Biochemist: Let's start with the two chains. The target is an ACR family protein from bacteria, possibly one domain of it: MLCGYVYSDAKEVCIKEACVEAEIASTDLEKQQGLMERETLAQDGGMLFVFEEEKVRTFWMKNMRFPLDIIWVDADKRIVDIHENVPPCHGSCPANICEFPVKFVLEVNSGFVERNKIQVGDTLEF
The binder is a nanobody of 114 residues, numbered straight along the chain shown: QVQLVETGGGLVQPGGSLRLSCTASGFSISDKLMTWYRQAPGKQRELVAVISDDGIVTNYTDSVRGRFTISRDNTKNMVYLQMNSLKPEDTAVYYCNVAFGDSWGQGTQVTVSS

Modelled complex:
């Protein structure tokens, strides 16, 4: 039976009063896998993608089983863009592109951003 | 060892064309979202084009849309960028990568000048 990756640690990531326990994806292999094939993500769970460089980046929802909010974050830990309710995809999947350079990306369950009134310009604490 | 090698750059006059190639080794691109980036002197790397693993879905930054075409050949483990109607502002070092990758090749220089 094939399983997804087991990430060694989670880190608390907070935006204003809202916190998630985010798994860390820092290697190319971890980032490529992401949350693919997961059946669920805990309500207060997420994944924090950590990159070595701040640059324009693309993400996709290939092989996801549930929708996500994608929060795009610069090197100063400031939110520069948000893509809400991004649907899962199988087959030929489009890229989700942030037009601004980013160093971190936080993926959380769809609805997190709206529920917690998160906005571009808010800062992540982690 | 994972490696990406970009080729096909050169000096070309405005309005000219070039075809860039990216050869991956040490891993397969067949299940990867692949990208082309460029970096002009004194600027950050910027996205140019992206292509889905099966080659069906593409997207481009606005400044190259309609002039550049990204494509791939998974059997050869290669990604391509056909560059038409080249302009001086396209002058840059061009890099390919996996969308989530932090490892870079040396890139290939494209210079558009009269």
């Amino acid at each position: 039976m094939l399983c997804g990756y087991v990430y060694s640690d989670a880190k608390e990531v907070c935006i204003k009063e809202a916190c998630v326990e985010a798994e860390i994806a820092s290697t190319d292999l971890e980032k490529q896998q992401g949350l693919m094939e997961r059946e669920t993500l805990a309500q207060d769970g997420g994944m924090l993608f950590v990159f070595e460089e701040e640059k324009v980046r693309t993400f996709w929802m290939k092989n996801m089983r549930f929708p996500l909010d994608i929060i795009w974050v610069d090197a100063d830990k400031r939110i520069v863009d948000i893509h809400e309710n991004v649907p899962p995809c199988h087959g030929s999947c489009p890229a989700n592109i942030c037009e601004f350079p980013v160093k971190f990306v936080l993926e959380v369950n769809s609805g997190f951003v709206e529920r917690n009134k998160i906005q571009v310009g808010d800062t992540l604490e982690f | 060892q994972v490696q990406l090698v970009e080729t096909g750059g050169g000096l070309v006059q405005p309005g000219g064309s070039l075809r860039l190639s990216c050869t991956a080794s040490g891993f397969s691109i067949s299940d990867k979202l692949m990208t082309w980036y460029r970096q002009a002197p004194g600027k950050q790397r910027e996205l140019v084009a992206v292509i889905s693993d099966d080659g069906i879905v593409t997207n481009y930054t606005d400044s190259v849309r309609g002039r550049f075409t990204i494509s791939r050949d998974n059997t050869k483990n290669m990604v391509y960028l056909q560059m038409n109607s080249l302009k001086p502002e396209d002058t840059a070092v061009y890099y390919c990568n996996v969308a989530f990758g932090d490892s870079w090749g040396q890139g290939t220089q494209v210079t558009v000048s009269s």

Biochemist: Where do they meet?

Structural biologist: On the target, the site joins a helix carrying D28, K31 and Q32 to two loop stretches, one from F51 to K62 and one from G91 to I97. It mixes acids, bases and exposed greasy residues such as W60. The nanobody covers it with all three CDRs and some framework. Everything here is computed, not measured: the structures are models, and each verdict on binding reflects how favorably a structure prediction model rates that variant's interface.

Biochemist: The starting design is our first reference, then. Trial 1 is L33I, in CDR1. What does a change between two greasy residues of equal size do?

Structural biologist: It is expected to hurt, and badly, so the reference stays. In the reference, the binder's L33 rests against the target's W60 and A95. With I33 the model settles on no placement it trusts, so the new contacts can't be read. Since size and greasiness barely change, side-chain shape may be what matters.

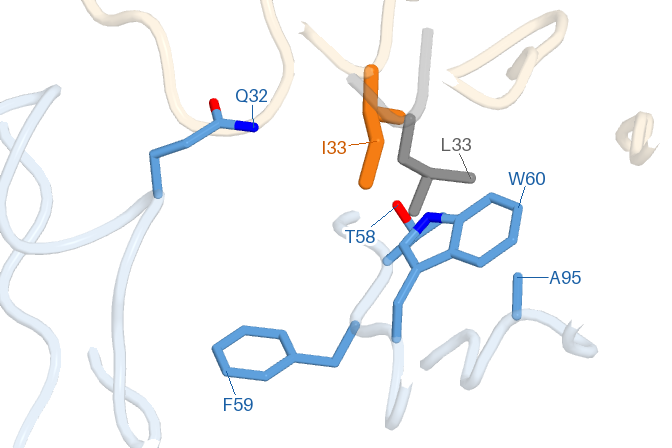
Close-up of L33I with the target's Q32, T58, F59, W60 and A95; the old side chain is gray, the new one orange and the target blue. Only one of the repeated predictions is pictured each time, with dashes for its possible hydrogen bonds; some don't hold up in repeat predictions, and the text doesn't count them.

Biochemist: Trial 2 puts an aromatic ring with a hydroxyl at the same position: L33Y.

Structural biologist: Computed binding goes down, though less drastically, and the reference is kept. Y33 still touches the target's W60 and A95, adds K62, and its side chain hydrogen-bonds to the backbone of C93. Around it, however, the binder's D53 loses W60 and F100 loses Q32. Perhaps the bulkier ring disturbs its neighbors.

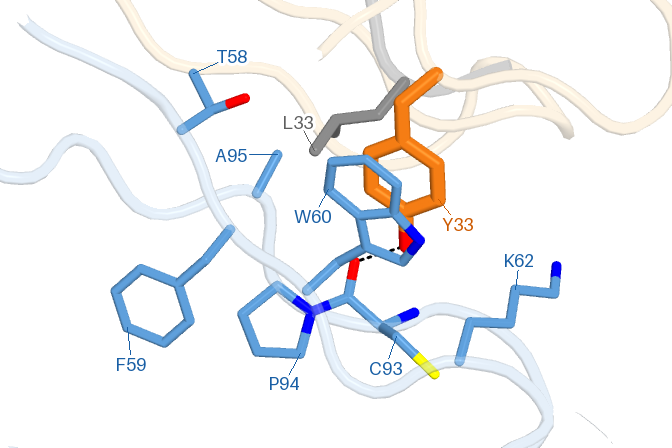
Close-up of L33Y with the target's T58, F59, W60, K62, C93, P94 and A95.

Biochemist: Trial 3 moves to CDR2 with two mutations, D53A and D54E. One removes a charge; the other lengthens an acid.

Structural biologist: The pair underperforms the reference in silico by a wide margin and is dropped. In the reference, the binder's D53 contacts the target's W60 and forms a salt bridge with K62, while D54 hydrogen-bonds to S92. Neither replacement gets a reliable placement. Alanine cannot pair with K62, which may contribute, but the trial can't divide the blame.

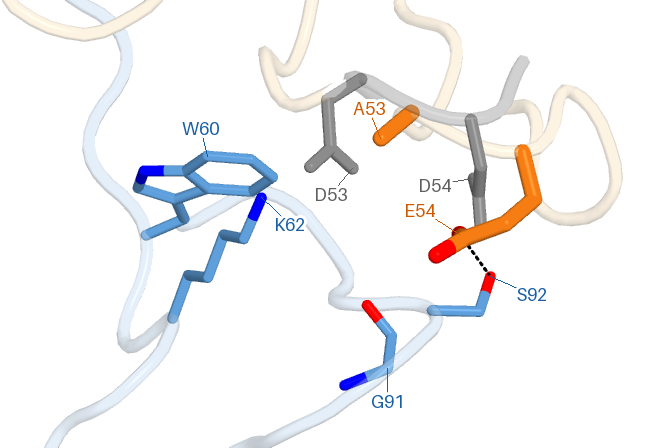
Close-up of D53A and D54E with the target's W60, K62, G91 and S92.

Biochemist: Trial 4 is V57H, also in CDR2, swapping a greasy side chain for a polar ring.

Structural biologist: The predicted effect is positive, and V57H becomes the new reference. V57 already lay against the target's S92, C93 and P94. H57 keeps all three contacts and adds a hydrogen bond to S92, a plausible source of the gain. The binder's I56 loses its own contact with S92.

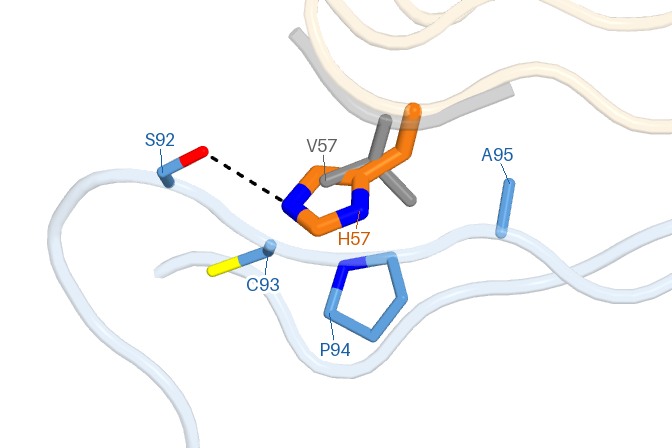
Close-up of V57H with the target's S92, C93, P94 and A95.

Biochemist: Trial 5 goes to CDR3 with F100Y and D102I. That trades an acid for a greasy residue.

Structural biologist: Together they leave predicted binding about where it was, so the reference doesn't change. That is surprising, because D102 makes salt bridges with the target's K31 and R57, and I102 keeps only a faint touch on D28. Y100 stays against K31 and Q32, trading F59 for D28. The contacts don't explain the tie; one mutation may offset the other.

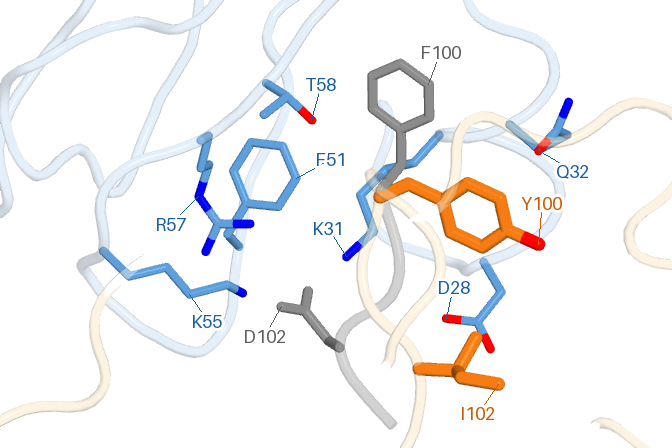
Close-up of F100Y and D102I with the target's D28, K31, Q32, F51, K55, R57 and T58.

Biochemist: Trial 6 combines L33A in CDR1 with D54Y in CDR2, so one side chain shrinks and the other grows.

Structural biologist: This pair is predicted to bind far more weakly, and the reference stands. L33 had its contacts with the target's W60 and A95, and D54 its hydrogen bond to S92. The model can't place either new residue with confidence. Alanine offers less greasy surface and tyrosine has no negative charge, but their separate costs are unknown.

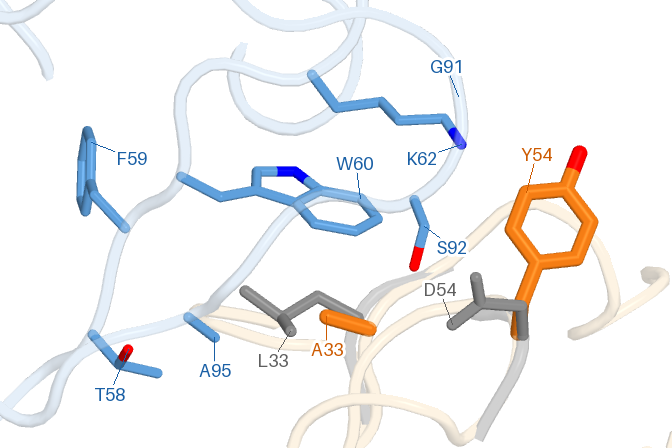
Close-up of L33A and D54Y, laid onto the earlier design's pose, with the target's T58, F59, W60, K62, G91, S92 and A95.

Biochemist: Trial 7 returns to CDR3 with G101H and D102E. The first adds a side chain where there was none; the second lengthens an acid.

Structural biologist: The double mutant outperforms the reference in silico and replaces it. G101 only grazed the target's D28 and R57, whereas H101 sits firmly against D28. E102 keeps the salt bridges to K31 and R57 and also reaches F51. Histidine's polarity may suit the acidic D28, though this trial can't say which mutation helps.

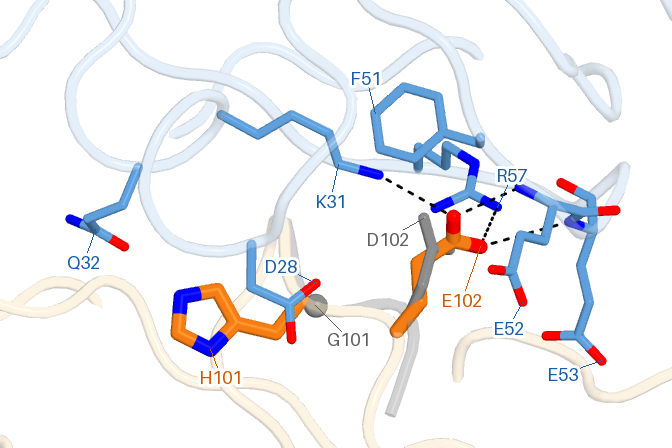
Close-up of G101H and D102E with the target's D28, K31, Q32, F51, E52, E53 and R57.

Biochemist: Trial 8 is H57V with H101G. Both positions return to their starting residues while E102 stays.

Structural biologist: Computed binding falls sharply, so both histidines remain in the reference. V57 still touches the target's S92, C93 and P94 but loses the hydrogen bond to S92, and G101 barely reaches D28. E102 also loses its backbone hydrogen bond to D28. The two histidines seem to matter as a pair, and E102 without them does poorly.

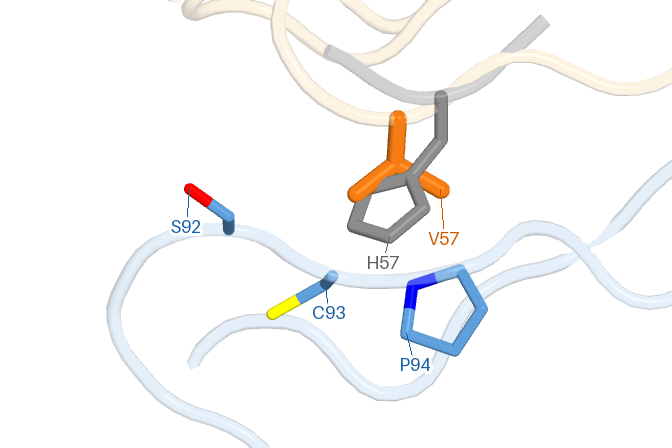
Close-up of H57V with the target's S92, C93 and P94.

Biochemist: Trial 9 has two CDR1 mutations, D31N and L33G.

Structural biologist: They are expected to hurt badly, and the reference holds. D31 only brushed the target's Q32 and W60, and N31 has no steady contact. L33 had been touching T58, W60 and A95, while G33 just grazes W60. Losing the greasy side chain is a likely part of the cost, but D31N isn't tested alone.

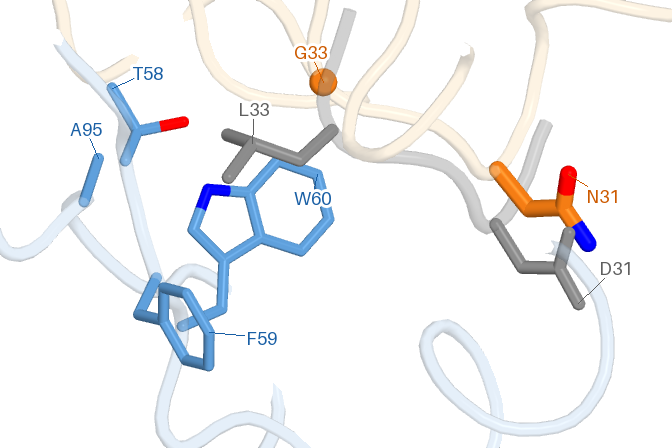
Close-up of D31N and L33G with the target's T58, F59, W60 and A95.

Biochemist: Trial 10 pairs D31H with D53N, so two acids lose their negative charge.

Structural biologist: In silico the pair falls far short of the reference, which is retained. H31 merely grazes the target's W60. N53 keeps its contact with W60 but loses the salt bridge to K62, as expected for a neutral side chain. That loss may weigh heavily, although D31H could share the blame.

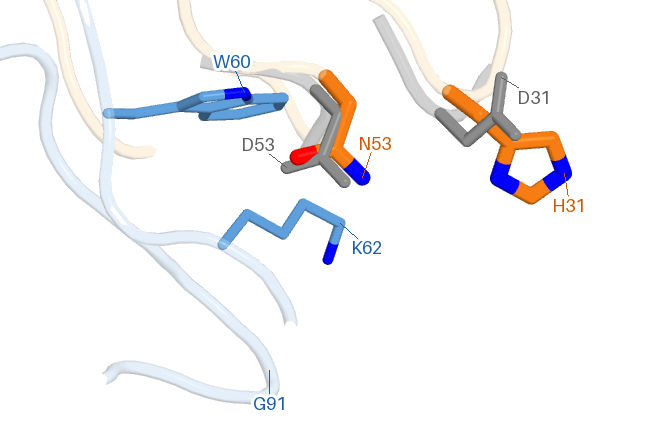
Close-up of D31H and D53N with the target's W60, K62 and G91.

Biochemist: Trial 11 tries L33F in CDR1 with N59Q in CDR2. Both side chains get larger.

Structural biologist: The predicted effect is negative, and the reference remains. F33 touches the target's W60, P94 and A95, and Q59 gains a side-chain hydrogen bond to the backbone of A95. Meanwhile the binder's V50 loses A95 and D53 loses W60. Added bulk may crowd the neighbors, so new contacts at one spot don't guarantee a better interface.

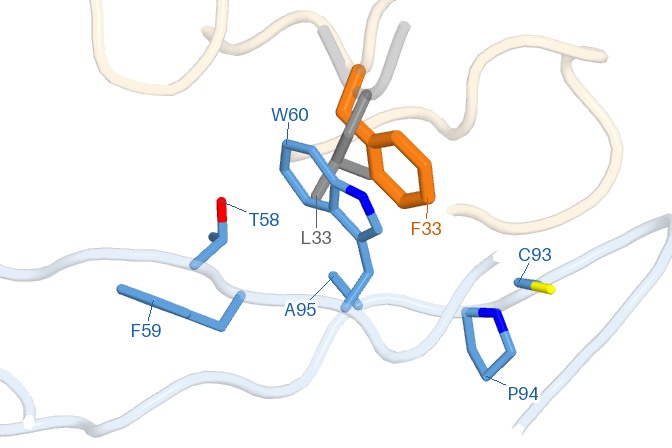
Close-up of L33F with the target's T58, F59, W60, C93, P94 and A95.

Biochemist: Trial 12 introduces two positive charges, L33R and H57R.

Structural biologist: This one is predicted to bind much more weakly, and nothing is carried forward. L33 had its greasy contacts and H57 its hydrogen bond to the target's S92, but neither arginine is placed with confidence. A charged side chain is a poor match for the greasy surroundings of L33; the share owed to H57R is unclear.

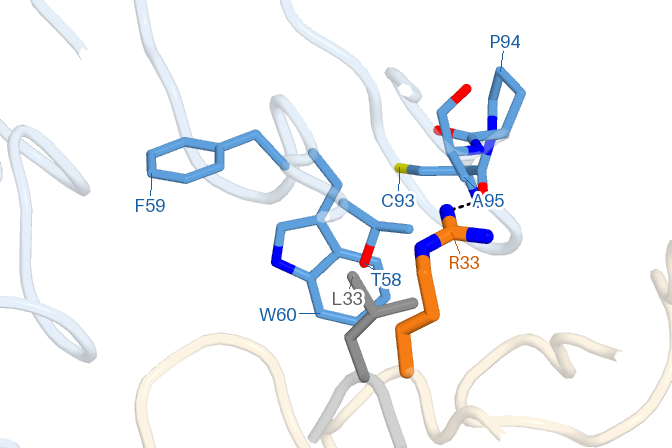
Close-up of L33R with the target's T58, F59, W60, C93, P94 and A95.

Biochemist: Trial 13 is a single CDR2 mutation, I56L.

Structural biologist: No real change is predicted, so the reference stays as it is. Both I56 and L56 only skim the target's S92. With so little contact at stake, a swap between similar greasy side chains would be expected to matter little.

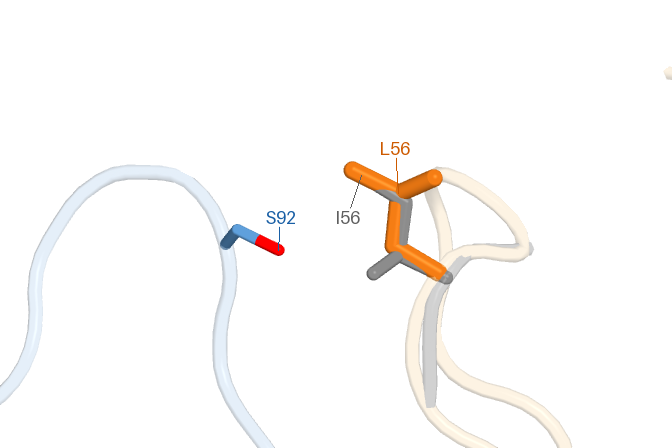
Close-up of I56L with the target's S92.

Biochemist: Trial 14, A99L, enlarges a small CDR3 residue.

Structural biologist: Predicted binding again comes out level, and the mutation isn't adopted. A99 hardly touched the target's T58. L99 lies against T58 and W60, and its backbone hydrogen-bonds to Q32. But F100 loses W60, and E102 loses its backbone hydrogen bond to D28. Gains and losses may simply cancel.

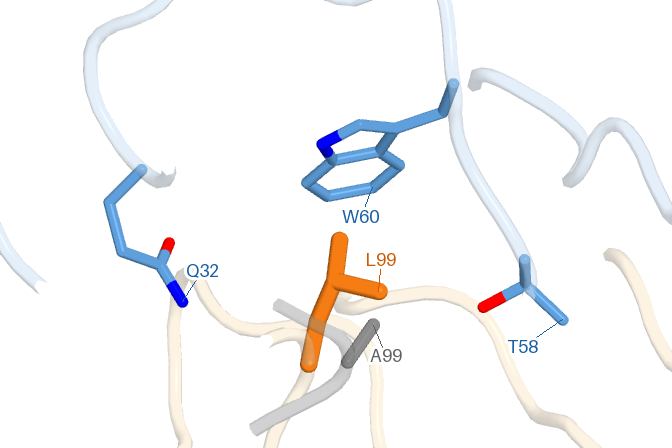
Close-up of A99L with the target's Q32, T58 and W60.

Biochemist: Trial 15 tests D54E by itself. The charge stays and the side chain lengthens.

Structural biologist: It is predicted to bind more weakly, so D54 stays in the reference. D54 hydrogen-bonds to the target's S92, while E54 only skims G91 and S92. Charge alone evidently doesn't preserve the contact; the shorter acid seems to suit this spot.

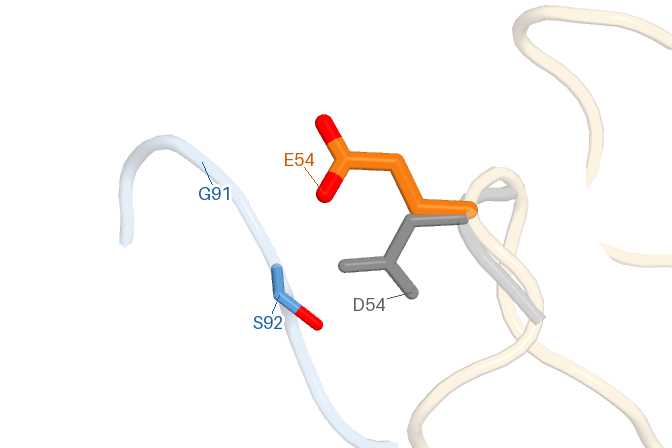
Close-up of D54E with the target's G91 and S92.

Biochemist: Trial 16 joins I56V in CDR2 with F100M in CDR3, replacing an aromatic ring with a flexible chain.

Structural biologist: Computed binding goes up, and the pair enters the reference. V56 skims the target's S92 just as I56 did. M100 touches K31 and F59, whereas F100 also reached Q32 and W60. Fewer contacts with a better prediction is not something the contact list explains, and neither mutation can claim the credit alone.

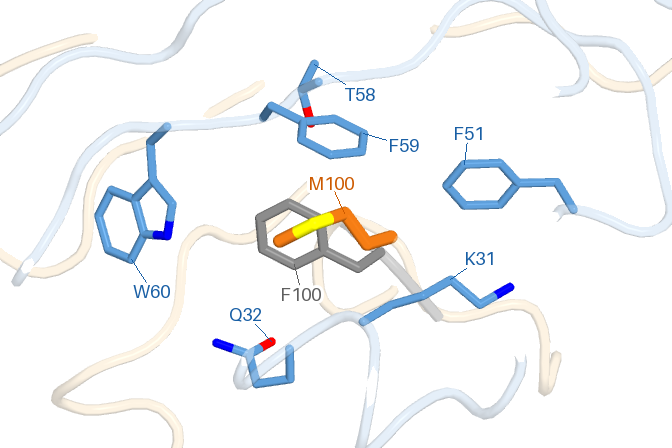
Close-up of F100M with the target's K31, Q32, F51, T58, F59 and W60.

Biochemist: So which design finishes on top?

Structural biologist: The last reference, with I56V, V57H, F100M, G101H and D102E. It is predicted to bind far more tightly than the starting design, in a confidently modelled interface: QVQLVETGGGLVQPGGSLRLSCTASGFSISDKLMTWYRQAPGKQRELVAVISDDGVHTNYTDSVRGRFTISRDNTKNMVYLQMNSLKPEDTAVYYCNVAMHESWGQGTQVTVSS

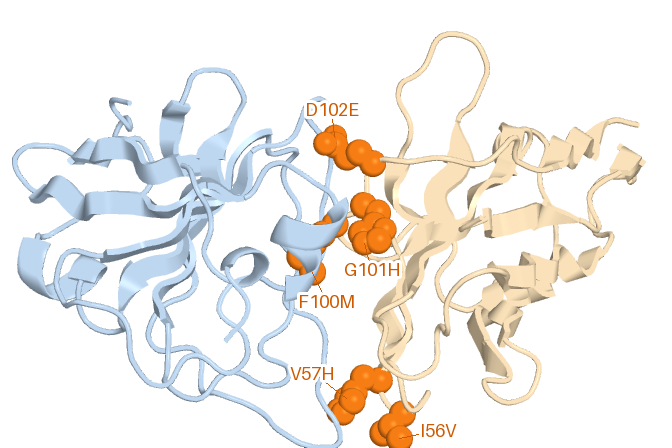
The whole final complex, with the target pale blue, the binder pale orange and the side chains that differ from the start shown as orange spheres.

Biochemist: What does this target want from a binder?

Structural biologist: The predictions favor leucine at binder position 33, against the target's W60 and A95. Isoleucine and tyrosine each lose on their own, and phenylalanine, alanine, glycine and arginine all sit in losing pairs. Greasiness isn't enough; shape and size seem to count.

Biochemist: And CDR2?

Structural biologist: Keep the acid at 53, which pairs with the target's K62; both neutral replacements sit in losing pairs, so that advice is likely rather than proven. At 54, the short acid is favored for S92, and glutamate loses even alone. Histidine at 57 is favored for its added hydrogen bond to S92. Position 56 has little contact and tolerates leucine.

Biochemist: What about CDR3?

Structural biologist: H101 beside the target's D28 and E102 facing K31 and R57 are favored together. The acid at 102 isn't shown to be essential, since isoleucine there, alongside F100Y, came out level. Methionine at 100 is favored only in company with V56. Above all, avoid judging a mutation by its contact count: several variants gain contacts here without any predicted benefit.